Mutating a minibinder against a Panagrolaimus MATH domain protein

The starting design is a 79-residue minibinder that lays three strands against a MATH domain-containing protein from Panagrolaimus. All structures and all effects on binding described here, whether gains, losses or no change, are computed rather than measured.

Target sequence, possibly one domain of the protein: MEASMNEVICPFDFECKFQKADLIALKESENGLLAGKYFYAFNIPGLQYYIKIYPNGDNEQRRGKTVIFLYVNGSKERKITAEFTLSIESANYSKSINYVYEKYVGWGSTCCKTAEFFDSKNKYFVNGEITIKVKGIFKAKRPLIPIISSPISLQWKIKEEILKAKQNNHLYSKPIKVASFSGVEYCFIICQNEIKDGKPPQTFLYLNIEIGKEKKIKAVCDFSIDSANLNVGLECVFEKSEGLGKSLCLTDDLFDPLRRVL

Starting binder: MTFEEAAEILEKVYDDPDFEDYAVIIKLYPVGENKYSAVFAFEKDGKPIYVSIAFDSKEELEKELEKALEKVRERIRSQ

Folding the sequences together gives this model.
């Protein structure tokens, strides 16, 4: 699949499952719904998507019909084109949809009449469970000012003897590429025994970014070092490739057993 | 399951020999109390393969991850 310079394309392929008993409880409800699990698009920052099912319709016009909608959150600031298929293989049901999301809404299909949905002859449920498969693509315009919004969690384990053995050492974590933009990478750096601000030697944590072709990246991170009971927040803006960081503690305190409580 | 526990399981994908020729990137999203979504990119020669999973427990994570990785392996074999 080829993306243009102006467009980001994100394929998706997921399924969600609902129990018949839970849907039967909503069979006559005017606003009854079940929501599936949330999914995120890899290369469209902040784009969340999931299924809702309304056994008795989502409004009066669709009353008495079962409705299956794909909800797309994060489309307010940018239009999201979706081309997708909803299928329920056991019922030989398949519906292809094209829709442009311009706000946080759901869109999809009036699957069938509510009575037909629950009729065992139509085989929407197998062993008391329905499986809805959803496959397609999202398309979005690439913003003129690229937005990097990607929650991450990285666990970086460093043996105490390695920390103690190196004076004024820079320790680097494994670099992580940001797949949305060529040439953007980040890693973390621990720098020990830095003398700044008239204080005893300190241990600093830096976020190092190779900025690629980006003009500006904002990073908001929370760090914890569990063995030292340290929690530190970092918020910084990068306008070039560099490391920006914050003091974690005095270097002598990092190895003080009286201060290390989890 | 905590975020850290989920991340630990997911990070094993970085060391899977089936993907040694690929750049692997994993993003983990907390979406509620003990609820998570993870998205993956497997990239070689500018051609990414994307997969996504959602899970509320360790058992579910392990099952959904296995299914997602097998889909990736199938796409790799067909190249």
């Amino acid at each position: 699949m080829e993306a243009s310079m102006n467009e980001v394309i994100c394929p998706f392929d997921f399924e969600c499952k609902f129990q018949k008993a839970d849907l039967i409880a909503l069979k006559e409800s005017e606003n009854g719904l079940l929501a599936g699990k949330y999914f995120y698009a890899f290369n469209i920052p902040g784009l969340q998507y999931y299924i809702k099912i309304y056994p008795n319709g989502d409004n009066e016009q669709r009353r008495g019909k079962t409705v299956i909608f794909l909800y797309v959150n994060g489309s307010k600031e940018r239009k999201i084109t979706a081309e997708f298929t909803l299928s329920i293989e056991s019922a030989n049901y398949s519906k292809s949809i094209n829709y442009v999301y311009e706000k946080y809404v759901g869109w999809g299909s009036t699957c069938c009449k509510t009575a037909e949905f629950f009729d065992s002859k139509n085989k929407y449920f197998v062993n008391g469970e329905i499986t809805i498969k959803v496959k397609g693509i999202f398309k979005a315009k690439r913003p003129l000012i690229p937005i990097i919004s990607s929650p991450i969690s990285l666990q970086w384990k460093i043996k105490e003897e390695i920390l103690k053995a190196k004076q004024n050492n820079h320790l680097y974590s494994k670099p992580i590429k940001v797949a949305s933009f060529s040439g953007v990478e980040y890693c973390f750096i621990i720098c020990q025994n830095e003398i700044k601000d008239g204080k005893p030697p300190q241990t600093f944590l830096y976020l190092n970014i190779e900025i690629g072709k980006e003009k500006k990246i904002k990073a908001v991170c929370d760090f914890s070092i569990d063995s030292a009971n340290l929690n530190v927040g970092l918020e910084c803006v990068f306008e070039k490739s560099e490391g920006l960081g914050k003091s974690l503690c005095l270097t002598d305190d990092l190895f003080d057993p009286l201060r290390r409580v989890l | 399951m905590t975020f850290e526990e989920a991340a630990e399981i997911l990070e094993k994908v970085y060391d899977d020999p089936d993907f040694e020729d690929y750049a692997v990137i994993i993003k983990l999203y907390p979406v509620g109390e003990n609820k998570y979504s993870a998205v993956f990119a497997f990239e070689k020669d500018g051609k990414p393969i994307y997969v996504s999973i959602a899970f509320d427990s360790k058992e579910e994570l392990e099952k959904e991850l296995e299914k997602a990785l097998e889909k990736v392996r199938e796409r790799i074999r067909s190249q």

The interface centers on a target loop running from Lys37 to Asn43. Binder residues Ile25, Lys27, Val39, Ala41 and Tyr50 surround the loop's Phe42, while Tyr29, Val31, Ser37 and Val39 meet its Tyr40. From the binder's second helix, Glu60 and Lys67 form salt bridges with target Lys37 and Glu15, respectively. Each trial mutates the parent, meaning the best binder design so far, and is compared with it.

1. K27L is predicted to impair binding severely. In the parent, Lys27 on the first strand lies against target Phe42 and hydrogen-bonds to its backbone. Leucine is hydrophobic enough to suit the ring, but its side chain cannot donate that bond, which may explain why the variant has no reliable placement on the target. Lys27 is retained.

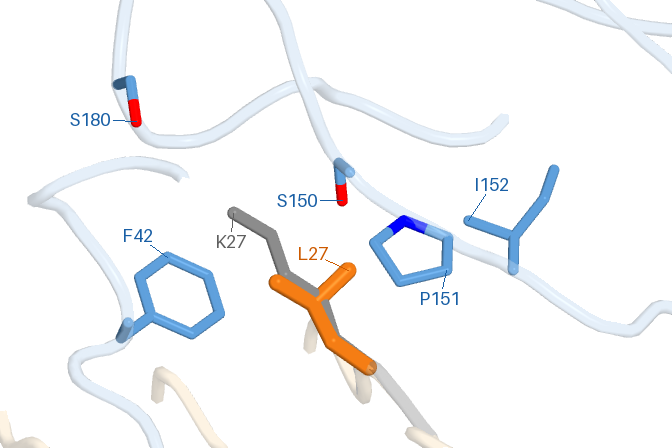
K27L overlaid on the parent's pose near target Phe42 and Pro151, with the old side chain in gray, the new one in orange and target residues in blue. Each close-up shows one of several predicted models, with close polar atoms joined by dashes; some don't hold up in repeat predictions, and the text doesn't count them.

2. With A41W, predicted affinity decreases. Ala41, on the binder's second strand, contacts target Phe42 with only a methyl group for a side chain. An indole probably crowds this closely surrounded ring, although the variant's pose is too uncertain to show a clash. The parent stands.

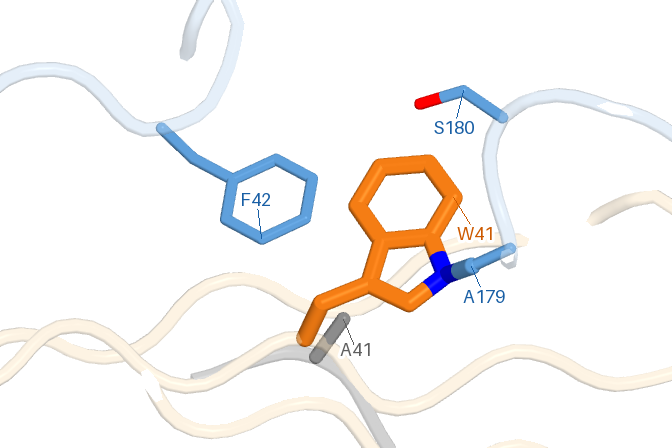
A41W beside target Phe42, Ala179 and Ser180.

3. Together, L28Q and E60Y are predicted to be highly deleterious. Leu28 on the binder's first strand only grazes target Pro151, whereas Glu60 pairs with target Lys37. Tyrosine lacks the charge for that salt bridge, and a polar glutamine might disturb the binder's own packing. No dependable pose emerges, either mutation could be responsible, and both are discarded.

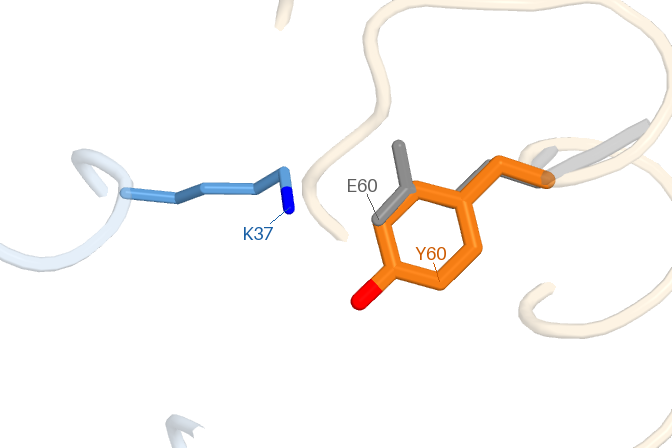
E60Y overlaid on the parent's pose beside target Lys37.

4. The variant carrying Y29W and Y50F is predicted to bind worse. In the parent, Tyr29 on the first strand touches target Tyr40 and Pro151, and Tyr50 on the third touches target Pro11, Phe42 and Asn43. Both positions stay aromatic, yet the placement becomes uncertain, suggesting that ring shape at 29, the hydroxyl at 50, or both matter. The tyrosines stay.

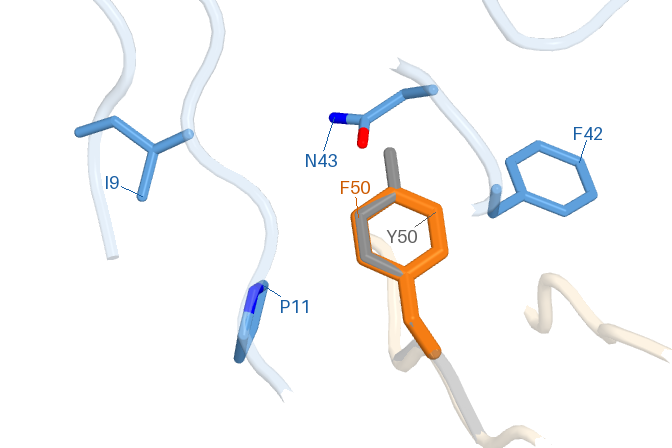
Y50F overlaid on the parent's pose among target Ile9, Pro11, Phe42 and Asn43.

5. V39P is predicted to improve binding greatly. Proline on the second strand contacts target Tyr40 and Phe42, just as valine does, but the binder shifts and its Ser37 gains a hydrogen bond to the backbone of target Tyr40. Proline usually suits strands poorly because it lacks an amide hydrogen. Here its compact ring and restricted backbone may help the strand settle against the target loop. This variant becomes the parent.

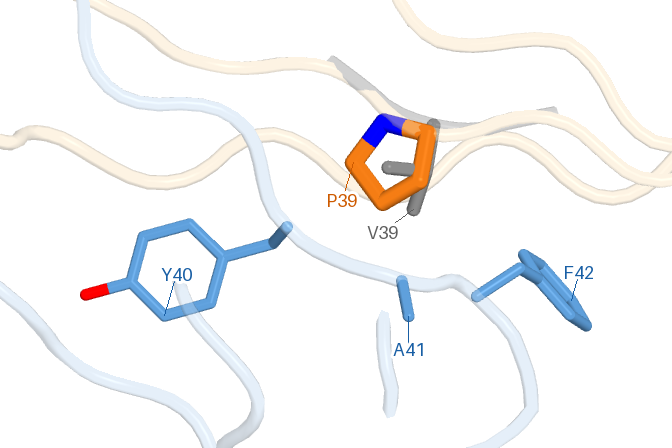
V39P near target Tyr40, Ala41 and Phe42, with the previous binder overlaid on the new pose.

6. Predicted affinity decreases sharply with Y29R and D56L. The parent's Tyr29 rests against target Tyr40 and Pro151, and its loop residue Asp56 lies against target Lys37. Arginine replaces an aromatic surface with a flexible, charged chain, while leucine removes a negative charge beside the lysine. Either loss could account for the lack of a well-defined pose, and neither mutation is kept.

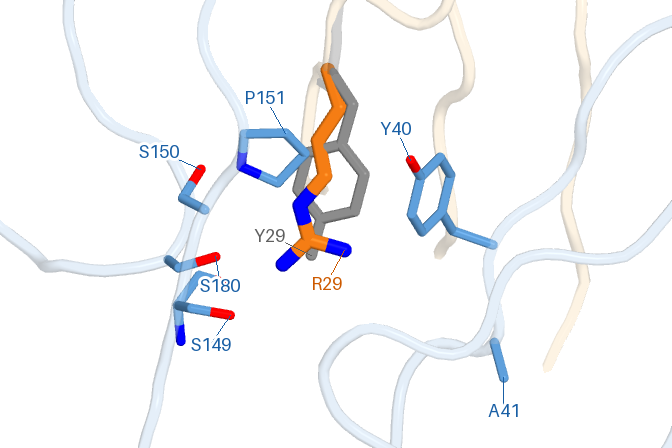
Y29R overlaid on the parent's pose near target Tyr40, Ser150 and Pro151.

7. The combination of S52A and F55W, both on the third strand, is predicted to be advantageous. Ala52 gives up serine's hydrogen bond to the backbone of target Tyr40 and lightly brushes target Phe39, Tyr40 and Tyr49. Position 55 makes only marginal contact with target Lys37, before and after. The binder moves, however, and its Ser37 now hydrogen-bonds to the backbone of target Tyr38, and its Tyr50 to target Asn43. The benefit may come from this reseating, though it cannot be assigned to one mutation. Both are carried forward.

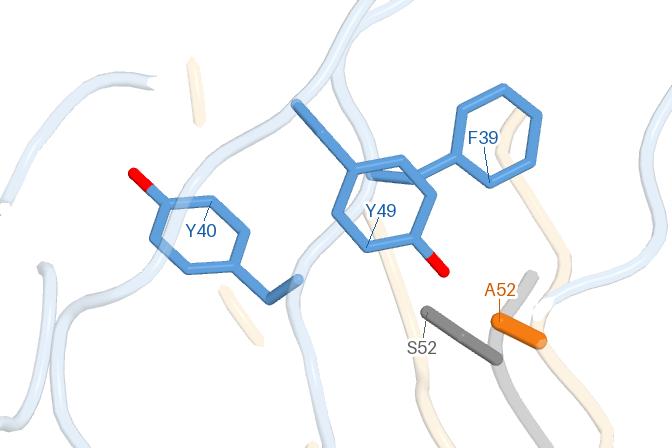
S52A beside target Phe39, Tyr40 and Tyr49.

8. Predicted affinity increases with P30A and V31P, which move a proline one place along a binder loop. Position 30 loses its contact with target Ser153, but Pro31 reaches both Tyr38 and Tyr40 of the target, where the parent's valine reaches only Tyr40. Proline stacks well against aromatic rings, which may help offset the lost contact and the loss of the salt bridge from binder Lys67 to target Glu15. The two mutations, whose effects are not separated, join the parent.

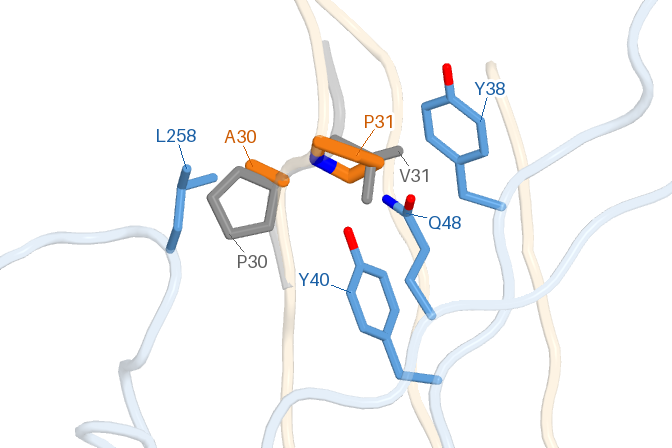
P30A and V31P near target Tyr38, Tyr40 and Gln48, with the previous binder overlaid on the new pose.

9. A30P with Y50F is predicted to be strongly damaging. Neither alanine nor proline at 30 holds a steady target contact here. Phe50 still touches target Pro11, Phe42 and Asn43 but cannot hydrogen-bond to Asn43. The pose shifts, and recovery of the salt bridge from binder Lys67 to target Glu15 does not compensate. The missing hydroxyl is a plausible cause, consistent with trial 4, but consecutive prolines could also strain the binder's loop. The parent is unchanged.

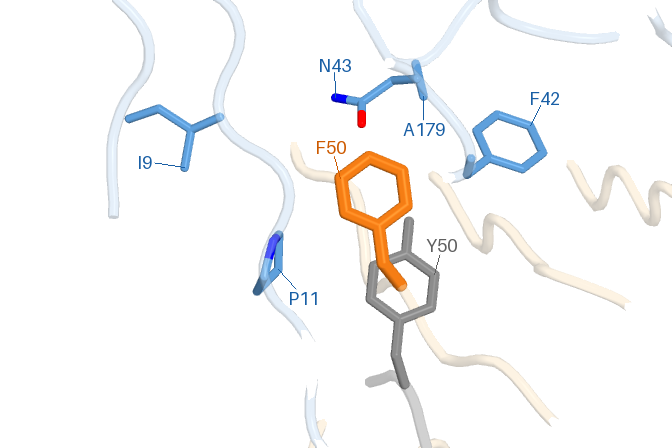
Y50F among target Ile9, Pro11, Phe42 and Asn43.

10. With Y14K and A54W, the design is predicted to bind much worse. Tyr14 on the binder's first helix has no persistent target contact, while Ala54 on its third strand fits against target Lys37 and Phe39. Tryptophan may be too large for that space, or lysine may unsettle the helix's packing. The variant cannot be placed with confidence and is dropped.

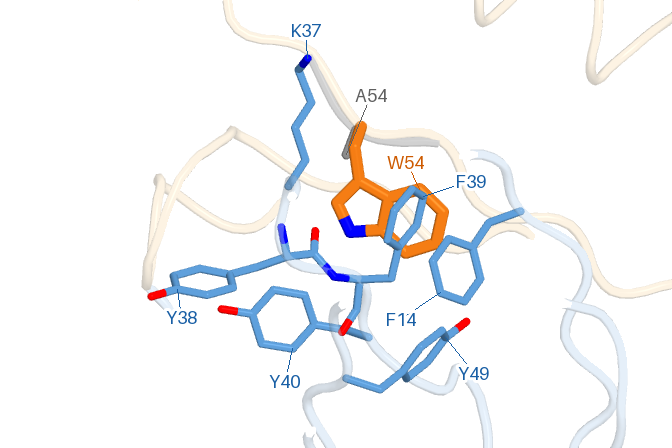
A54W overlaid on the parent's pose near target Lys37, Phe39 and Tyr49.

11. Y14F is predicted to be neutral. Although the pose shifts, neither ring makes a lasting contact with the target. The hydroxyl at binder position 14 therefore appears dispensable, which leaves open whether the ring itself is needed. The parent keeps Tyr14.

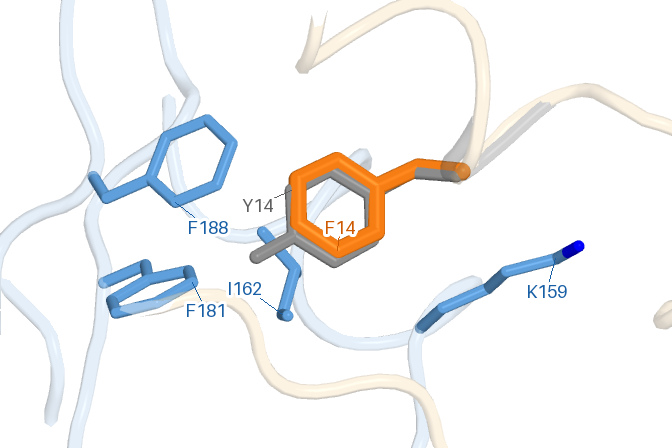
Y14F with target Lys159, Ile162, Phe181 and Phe188, and the parent overlaid on the new pose.

12. A30V and P39Y together cause a large decrease in predicted affinity. The parent's Ala30 has no regular partner on the target, but its Pro39 sits centrally against target Tyr40 and Phe42. Tyrosine adds bulk there and releases proline's backbone constraint. Trial 5 makes this the likelier cause, although a contribution from Val30 cannot be excluded. The variant lacks a credible pose and is set aside.

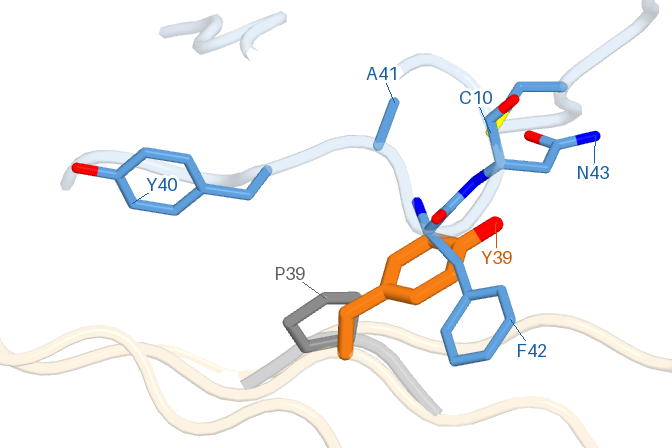
P39Y overlaid on the parent's pose near target Tyr40, Phe42 and Asn43.

13. The pair F40D and A54D is predicted to impair binding greatly. Phe40 on the binder's second strand scarcely reaches target Phe42, so it may serve mainly to support the binder's fold. Asp54 could in principle attract target Lys37, but it also brings a charge to where alanine meets target Phe39. Burying either carboxylate is probably costly, and aspartate favors strands poorly. The placement is unresolved, and the parent remains.

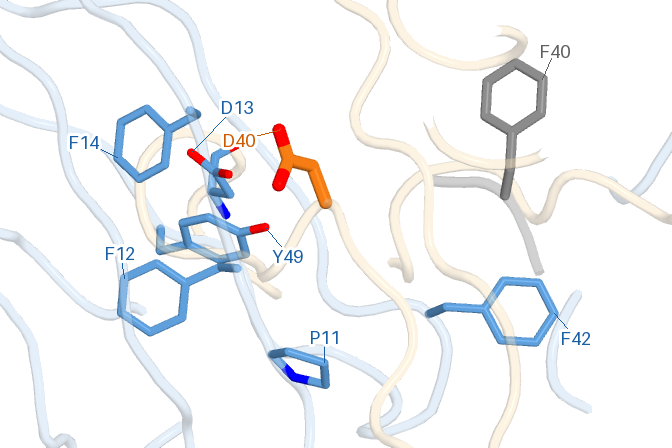
F40D overlaid on the parent's pose near target Pro11, Asp13 and Phe42.

14. I25A combined with P31E is predicted to be deleterious. In a shifted pose, Ala25 on the first strand still contacts target Phe42, and Glu31 keeps proline's contacts with target Tyr38 and Tyr40 while adding a hydrogen bond to Tyr40. The contacts alone do not explain the decrease. Less hydrophobic surface at 25 or a more flexible loop at 31 may outweigh the new bond. Neither mutation is adopted.

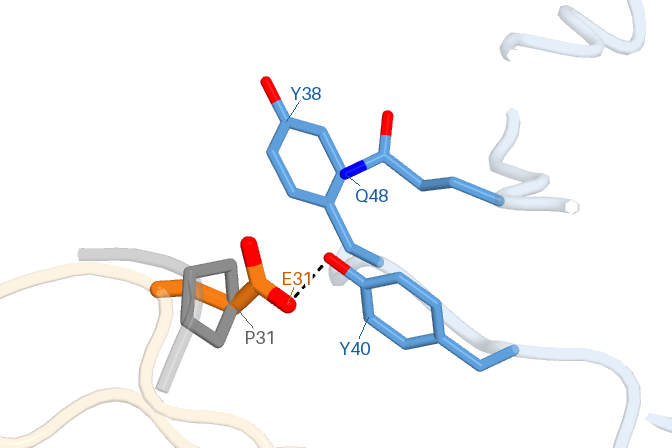
P31E near target Tyr38, Tyr40 and Gln48, with the parent overlaid on the new pose.

15. The variant with S37V and A41I is predicted to bind far worse. On the parent's second strand, Ser37 touches target Tyr40 and hydrogen-bonds to the backbone of target Tyr38, while Ala41 meets target Phe42. Valine has no hydroxyl for that bond, and isoleucine may crowd Phe42, as proposed for tryptophan in trial 2. No trustworthy pose is found, the two effects cannot be separated, and the parent is retained.

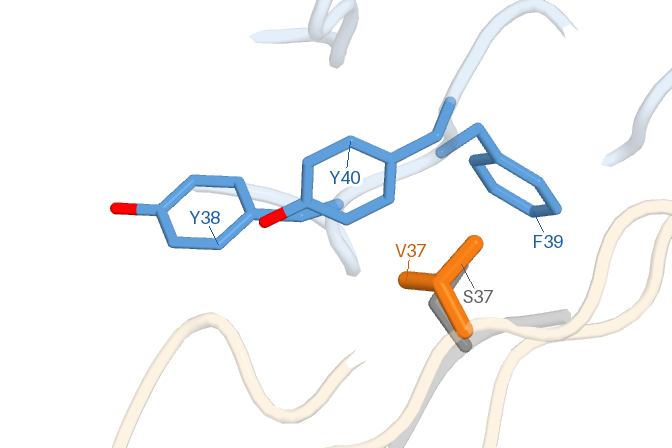
S37V overlaid on the parent's pose beside target Tyr38, Phe39 and Tyr40.

The best design is the one from trial 8, carrying P30A, V31P, V39P, S52A and F55W. It is predicted to bind far better than the starting design, and its interface is modelled with confidence.

Final binder: MTFEEAAEILEKVYDDPDFEDYAVIIKLYAPGENKYSAPFAFEKDGKPIYVAIAWDSKEELEKELEKALEKVRERIRSQ

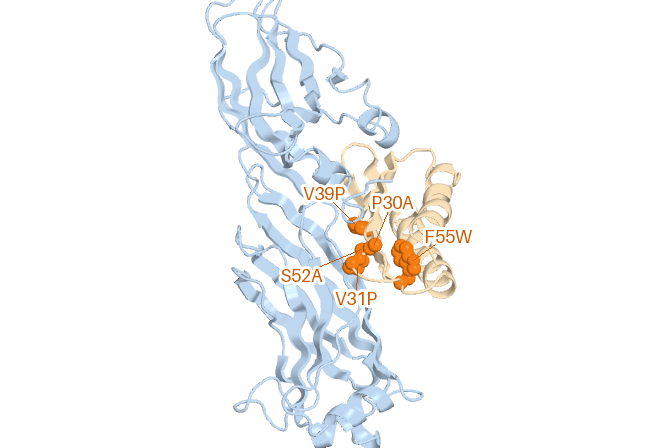
The final complex, with the target in pale blue, the binder in pale orange and the side chains that differ from the start as orange spheres.

The predictions favor a binder that fits closely around the aromatic rings of the target's Lys37 to Asn43 loop. Compact binder residues suit the center: Pro39 against target Tyr40 and Phe42, Ala41 against Phe42, and Ala54 against Lys37 and Phe39. Around them, binder Ile25 offers hydrophobic surface to target Phe42, Tyr29 an aromatic ring to Tyr40, and Pro31 a rigid ring to Tyr38 and Tyr40. Polar binder side chains appear to hold this arrangement in place, with Lys27 and Ser37 bonding to the loop's backbone, Tyr50 bonding to its Asn43, and acidic Asp56 and Glu60 meeting its Lys37.

Single mutations give the clearest predictions, favoring lysine over leucine at 27, proline over valine at 39 and alanine over tryptophan at 41. Paired mutations suggest, less directly, avoiding bulky rings at 39 and 54, acidic residues at 40 and 54, replacement of Tyr29, loss of the hydroxyls at 37 and 50, and removal of the negative charges beside target Lys37.